The target was a DUF2019 domain-containing protein from Eubacteriales, and the sequence used may cover just one domain of it: MEQVQRLIEEFITACMRLQESEEAGDYKTTNLQYDKLKKIRANLRTIGKHAFEEIIPLISNENIYVRYNAAFSIIPIEPEKARNTLNEIANSRGIIAFTSKMTLQEWDNGNLKFD

Its binding site was a largely helical surface where aromatic and aliphatic side chains lay among charged ones, with a loop near the C-terminus alongside. The starting binder was a nanobody (VHH): EVQLVESGGGQVETGGSLRLSCQASGSYFETFNRAWFRQRPGKEREFVATIGRKEDKATYGSSVKGRFTISRDNAKSTVYLQMNSLKPEDTAVYYCYAFNGSHFSWGQGTQVTVSS

The two are predicted to dock like this:
Amino acid sequence: MEQVQRLIEEFITACMRLQESEEAGDYKTTNLQYDKLKKIRANLRTIGKHAFEEIIPLISNENIYVRYNAAFSIIPIEPEKARNTLNEIANSRGIIAFTSKMTLQEWDNGNLKFD
Amino acid sequence: EVQLVESGGGQVETGGSLRLSCQASGSYFETFNRAWFRQRPGKEREFVATIGRKEDKATYGSSVKGRFTISRDNAKSTVYLQMNSLKPEDTAVYYCYAFNGSHFSWGQGTQVTVSS
Repeated sequence: MEQVQRLIEEFITACMRLQESEEAGDYKTTNLQYDKLKKIRANLRTIGKHAFEEIIPLISNENIYVRYNAAFSIIPIEPEKARNTLNEIANSRGIIAFTSKMTLQEWDNGNLKFD
Repeated sequence: EVQLVESGGGQVETGGSLRLSCQASGSYFETFNRAWFRQRPGKEREFVATIGRKEDKATYGSSVKGRFTISRDNAKSTVYLQMNSLKPEDTAVYYCYAFNGSHFSWGQGTQVTVSS
């Protein structure tokens, strides 16, 4: 479906912009990209399960911010793949590693909320 | 959307104290995990302290443990960082960070300068 493919491309683009803005210290753009990703997930859910599942292959993307956001998104549907990916990112460097550690902590504590 | 606003920065002498505040605007007090990061001149942003949904879960970076205390006042949607025994190497922009499982937010930062 062209709509689904467009949303997946927007997801990837938002993650790449998120990395650029976070590394540059541009907090406004960083916060906006996280909000955009939340909206993209909601749109994919509205289309249906098949559309949301198109996020799953992104856990293997070359960009670490794409991998993190994909893994976070698929926790409800592919929990083992999500956990493995989040652990790998948590053992890396930078702010995204901390974010991944916090995500795992919240997941283990039963505190994650999904759109 | 949650907006975070840091305050309380400023200039202080070595050995002094400052208290930073991070207030969340909006109705989303349930931005449950709060953290402080800092970026020292020429360095990457680094972890300082985190506090969970309840005040009973706080963790600190090794360079600040024993000197800094993180706390929260959920009624005011505010997180604090009490910084005691400040050193010149604590000079940095301090950023508030919030995570609630579906939303990630940074504040704009507040400058702390510790003079010799």

Residues are numbered sequentially along each chain, not by an antibody scheme. All structures and binding effects described here were predicted by a model, and experiments might show something different.

At the start, binder Ala35, Phe37, Phe47 and Tyr97 surrounded target Phe98. In the binder's CDR3, Phe99 lay against target Met102, Thr103 and Glu106, His103 hydrogen-bonded to target Asp35, and Phe104 rested on target Tyr34, Tyr68 and Thr99. Each mutant was compared with the template, the best design up to that point, and the template changed only where stated.

F104D, in CDR3, was disfavored by the calculation. The phenyl ring had covered target Tyr34, Tyr68 and Thr99, and with aspartate the binder could not be placed reliably. Burying a carboxylate on that uncharged patch was probably costly.

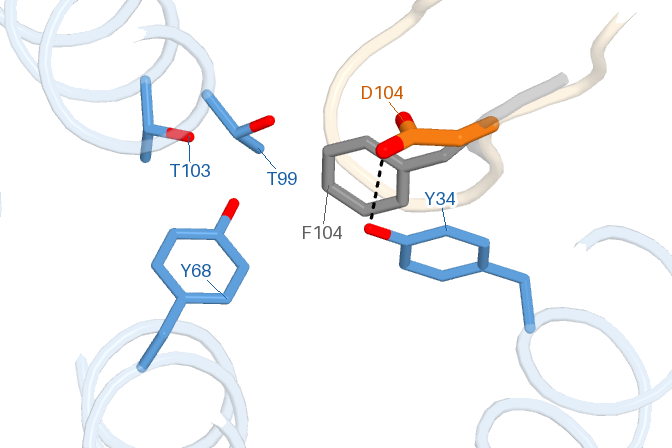
F104D beside target Tyr34, Tyr68, Thr99 and Thr103, with the old side chain gray, the new one orange and target residues blue. Dashes in these pictures mark polar contacts in a single prediction; the text follows the consensus of the predictions, so the two can differ.

The CDR3 mutant G101W scored level with the template. Glycine had only grazed target Phe72, Leu112 and Lys113, whereas tryptophan leaned on the latter two, and binder His103 gained a hydrogen bond to target Lys38. There was room for bulk, but no evident reward.

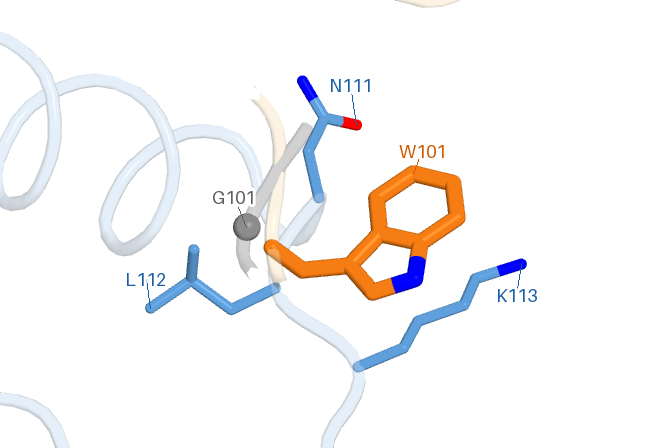
G101W with target Asn111, Leu112 and Lys113.

K57Y, in CDR2, left the modelled interface about as good as before. Lysine had no lasting partner, while tyrosine hydrogen-bonded to target Gln105, and CDR3 added contacts with target Lys113 and Phe72. Why these gains counted for so little was unclear.

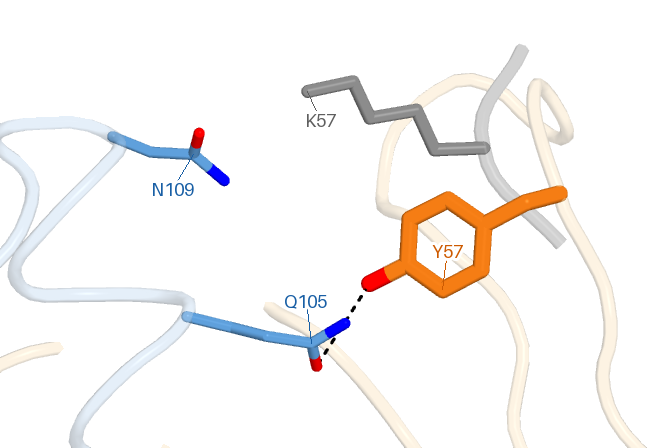
K57Y with target Gln105 and Asn109.

Back in CDR3, F104T made no appreciable difference. Threonine kept the contact with target Tyr34 but gave up Tyr68 and Thr99, suggesting that a small neutral residue could replace the ring in this template.

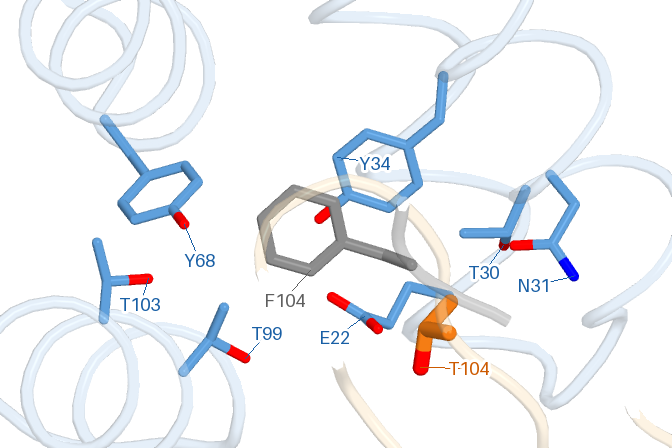
F104T among target residues including Tyr34, Tyr68 and Thr99.

F104A also scored on a par with the template. Of the ring's partners, alanine retained only target Tyr34. Meanwhile the backbones of binder Gly101 and Ser102 hydrogen-bonded to target Tyr68 and Arg41, respectively, and Ser102 met target Phe72, which may have offset the loss.

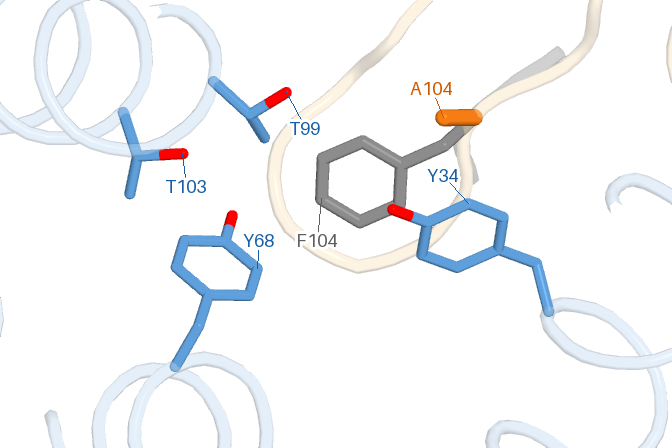
F104A with target Tyr34, Tyr68, Thr99 and Thr103.

With the neighboring mutation H103R, the modelled interface improved, and this mutant became the template. Histidine's hydrogen bond to target Asp35 gave way to a salt bridge, and the longer arginine lay along target Tyr34. Binder Gly101 also formed a backbone-to-backbone hydrogen bond with target Lys113, and binder Asn33 and Thr50 reached target Met102 and Phe98, although binder Gln108 lost its hydrogen bond to target Tyr27. A flexible stem with a cationic tip plausibly suited an aromatic ring next to an acid.

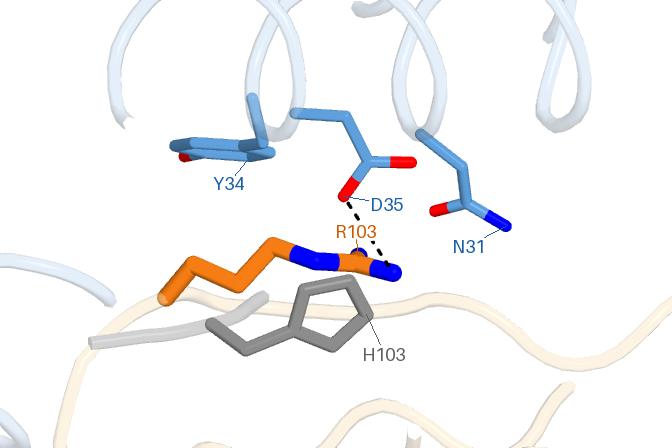
H103R with target Asn31, Tyr34 and Asp35.

S102G, in CDR3, scored below the new template. Serine had touched target Lys113 and bonded through its backbone to target Arg41, while glycine merely brushed target Tyr68 and Phe72. Binder Gly101 lost its backbone bond and binder Phe99 left target Glu106 and Leu112, so the extra flexibility may have unsettled this version of the loop.

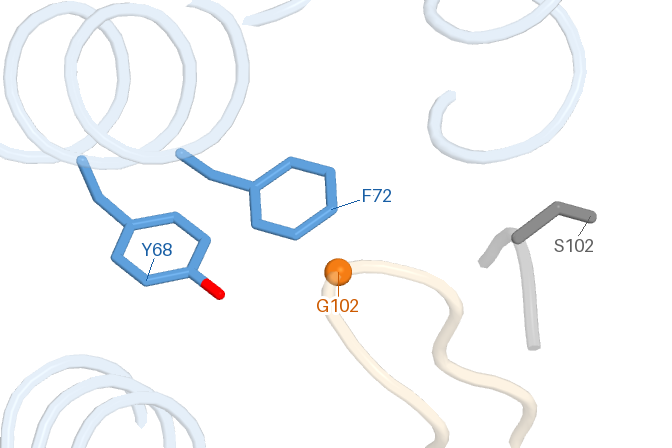
S102G with target Tyr68 and Phe72, the old binder superimposed on the new pose.

The calculation strongly disfavored G101D, one position earlier. Aspartate lay against target Lys113, but glycine's backbone bond to that residue was gone. Binder Ser102, Arg103 and Phe104 also withdrew from target Lys113, Tyr34 and Met102, respectively. In this setting, the loop apparently could not accommodate the acid without disturbing its neighbors.

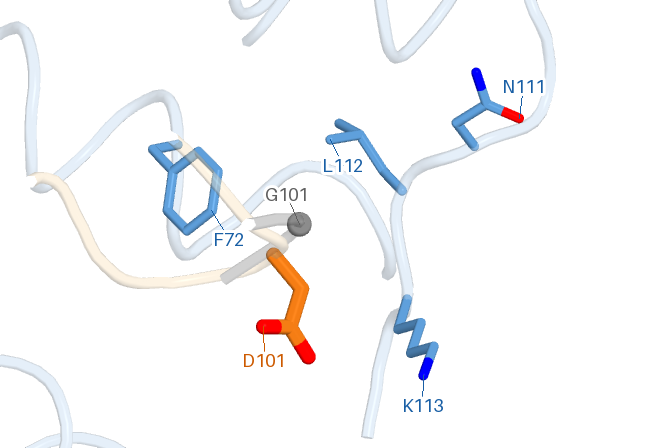
G101D with target Phe72, Asn111, Leu112 and Lys113.

A mutant combining N33L in CDR1, R53I in CDR2, and N100G and G101N in CDR3 scored far below the template. Binder Leu33 stayed on target Met102 but could not make asparagine's hydrogen bonds to target Gln105 and Glu106. Binder Ile53 lost the hydrogen bond to target Asn111, and binder Asn101 the backbone bond to target Lys113, while position 100 had little contact either way. Lost polar pairing was a likely cause, though no single mutation could be blamed.

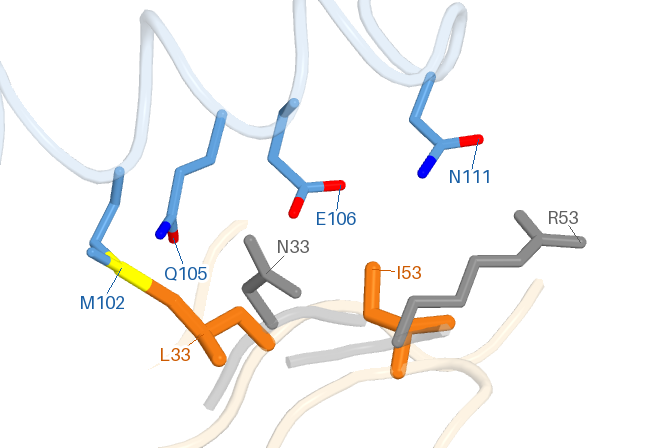
N33L and R53I with target Met102, Gln105, Glu106 and Asn111.

When F104A was made in the CDR3 carrying Arg103, the modelled interface deteriorated. Here phenylalanine had rested on target Tyr34, Thr99 and Met102, and alanine offered only a backbone hydrogen bond to target Asn31. Binder Phe99 picked up target Thr99, but binder Trp106 lost target Thr30. The ring seemed harder to replace in this arrangement than in the starting one.

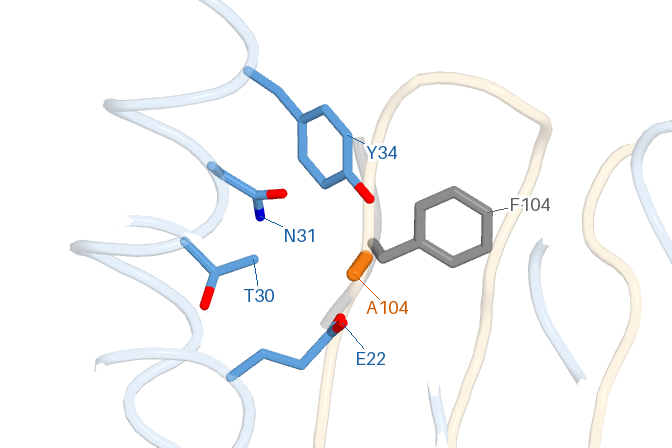
F104A with target Glu22, Thr30, Asn31 and Tyr34, the old binder superimposed on the new pose.

R103Y, also in CDR3, was disfavored. Tyrosine kept the contact with target Tyr34 and added target Lys38, but gave up the salt bridge to target Asp35. A rigid, neutral ring perhaps fitted too poorly to make up for that loss.

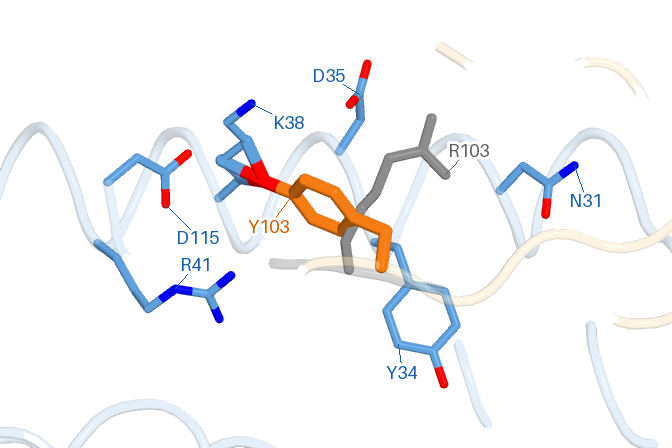
R103Y among target residues including Tyr34, Asp35 and Lys38.

The CDR3 mutations F99L, N100K, G101D and S102G together scored above the template, and all were carried forward. The binder shifted on the target. Its Leu99 contacted target Thr99, Met102 and Thr103, where phenylalanine had reached target Phe72, Met102, Glu106 and Leu112, and its Lys100 found no stable partner. Binder Asp101 hydrogen-bonded to the backbone of target Lys113, and the backbone of binder Gly102 bonded to target Tyr34 and Tyr68. Binder Phe104 now sat among target Glu22, Thr30, Tyr34 and Tyr65. Since G101D and S102G had each been disfavored alone, the gain probably came from the loop resettling as a unit.

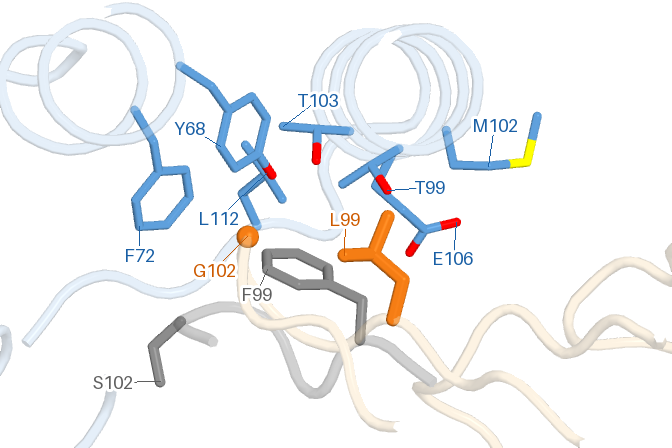
F99L and S102G among target residues including Tyr68, Thr99, Met102 and Thr103.

In this remodelled CDR3, F104A was favored by the calculation and joined the template. Alanine gave up the ring's packing and only skimmed target Glu22, Tyr34 and Thr99. Binder Arg103 gained a hydrogen bond to the backbone of target Asn31, while binder Val2, Leu99 and Gly102 lost contacts with target Asn31, Thr99 and Tyr34. The contacts alone did not explain the gain, though the ring may have been crowded in the shifted pose.

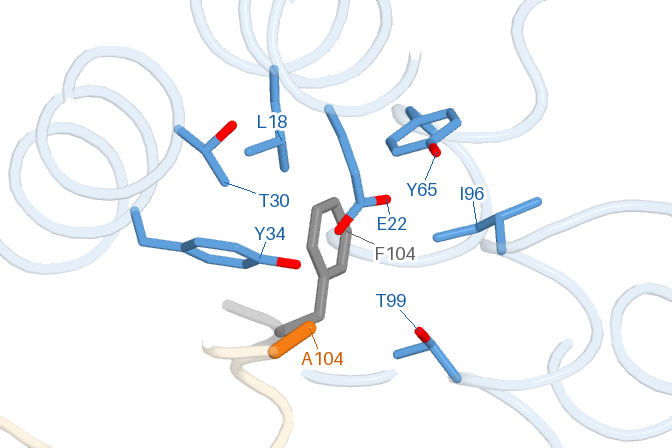
F104A among target residues including Glu22, Thr30, Tyr34 and Tyr65.

D56G, in CDR2, was neither favored nor disfavored. Both aspartate and glycine lacked any persistent contact with the target, consistent with a position outside the interface.

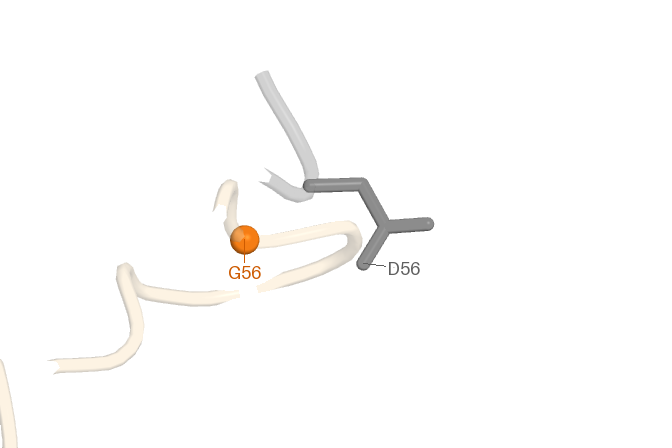
D56G, with no target residue near enough to be drawn.

With T50W in CDR2 and Y97T, G102L and R103Y in CDR3, the modelled interface deteriorated sharply. Binder Trp50 reached target Met102 and Gln105, but binder positions 35, 50 and 97 all lost target Phe98. Binder Leu102 traded a backbone bond to target Tyr68 for contact with target Tyr34, Lys38 and Phe72. The salt bridge to target Asp35 and the hydrogen bonds to target Thr99 and Glu22 also disappeared. Uncovering target Phe98 may have mattered, but the mutations' effects could not be separated.

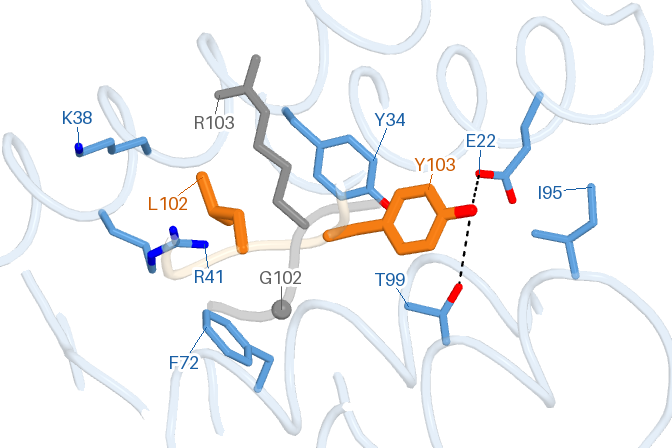
G102L and R103Y among target residues including Tyr34, Lys38 and Phe72.

F32K and N33F in CDR1, joined by K54Q in CDR2 and Y97F in CDR3, scored below the template. Binder Lys32 newly touched target Glu106, binder Phe33 stayed on target Met102, and position 54 remained unengaged. Binder Phe97 still met target Phe98 but lacked the hydroxyl to bond with target Thr99, a plausible cost that was not tested alone.

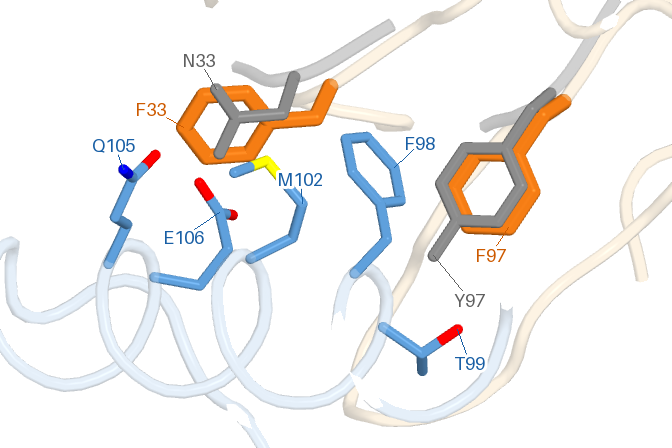
N33F and Y97F with target Phe98, Thr99, Met102, Gln105 and Glu106.

The CDR3 mutation R103M scored about the same as the template. Methionine lost the salt bridge to target Asp35 and the bond to target Asn31, yet lay along target Tyr34 and Lys38, and binder Ala104 closed on that same tyrosine. A long, flexible side chain therefore seemed sufficient in this pose, even without charge.

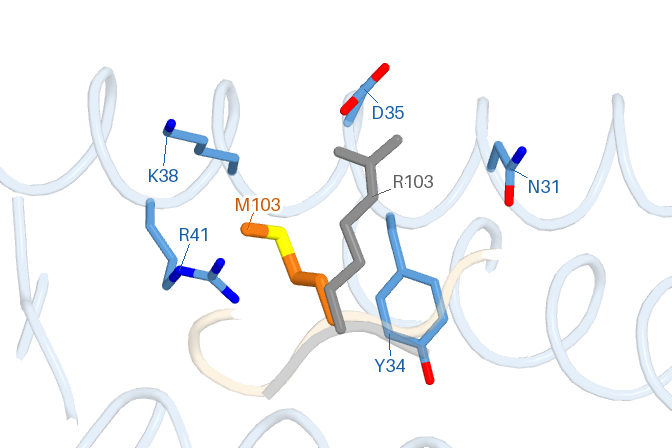
R103M with target Asn31, Tyr34, Asp35, Lys38 and Arg41.

The calculation was indifferent to K54R in CDR2. The charge was conserved, and neither side chain engaged the target consistently. Elsewhere, binder Gln108 hydrogen-bonded to target Tyr27, while binder Glu1 approached the similarly charged target Asp35.

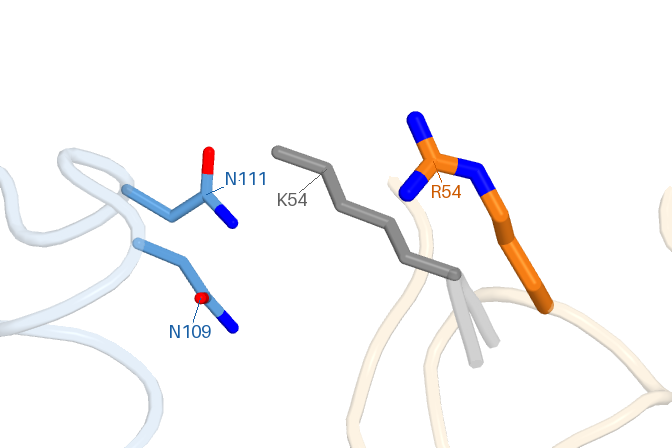
K54R with target Asn109 and Asn111.

R53I, next to it in CDR2, scored level with the template. Arginine had formed a salt bridge with target Glu106 in the starting design but had no regular partner by now, so there was probably little to lose. Isoleucine only grazed target Asn111, and new hydrogen bonds from binder Lys100 and Gly102 to target Asn111 and Glu106 brought no net gain.

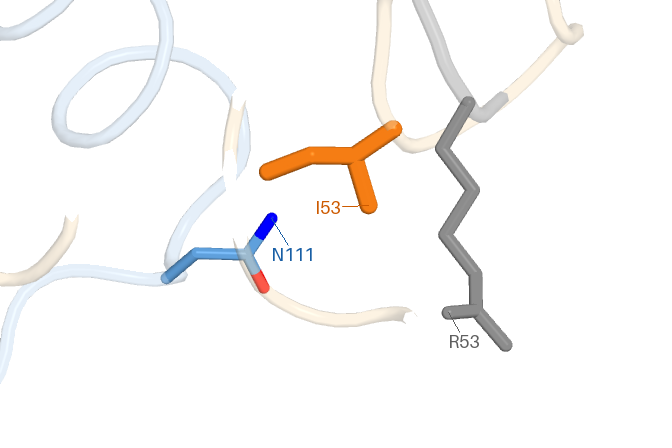
R53I with target Asn111.

The best design overall carried F99L, N100K, G101D, S102G, H103R and F104A, all in CDR3. It scored far above the starting nanobody, and its interface was predicted with confidence. Its sequence was: EVQLVESGGGQVETGGSLRLSCQASGSYFETFNRAWFRQRPGKEREFVATIGRKEDKATYGSSVKGRFTISRDNAKSTVYLQMNSLKPEDTAVYYCYALKDGRASWGQGTQVTVSS

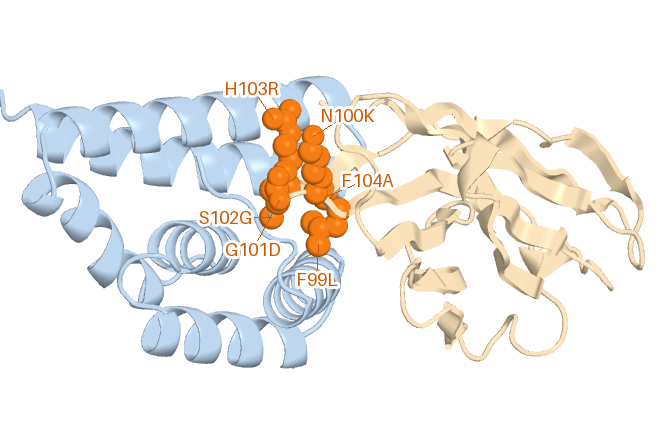
The final complex, with the target pale blue, the binder pale orange and the side chains that differ from the start as orange spheres.

For this target, the predictions favored a binder that enclosed target Phe98 with Ala35, Phe37, Phe47, Thr50 and Tyr97, the last also hydrogen-bonding to target Thr99. The binder's framework added Trp106 against target Glu22 and Ile95, and Gln108 against target Tyr27. In CDR3, the preferred residues came as a set: aliphatic Leu99 on target Met102 and Thr103, Asp101 bonding to the backbone of target Lys113, and Gly102 bringing its backbone to target Tyr68. Binder position 103 did best with a long, flexible side chain along target Tyr34, either arginine, which also paired with target Asp35, or methionine. Alanine was preferred at binder position 104 only once the loop had shifted. The predictions argued against aspartate at 104, tyrosine at 103, G101D or S102G in isolation, and combinations that removed hydrogen bonds or uncovered target Phe98, while single mutations at binder positions 53, 54, 56 and 57 offered no computed benefit.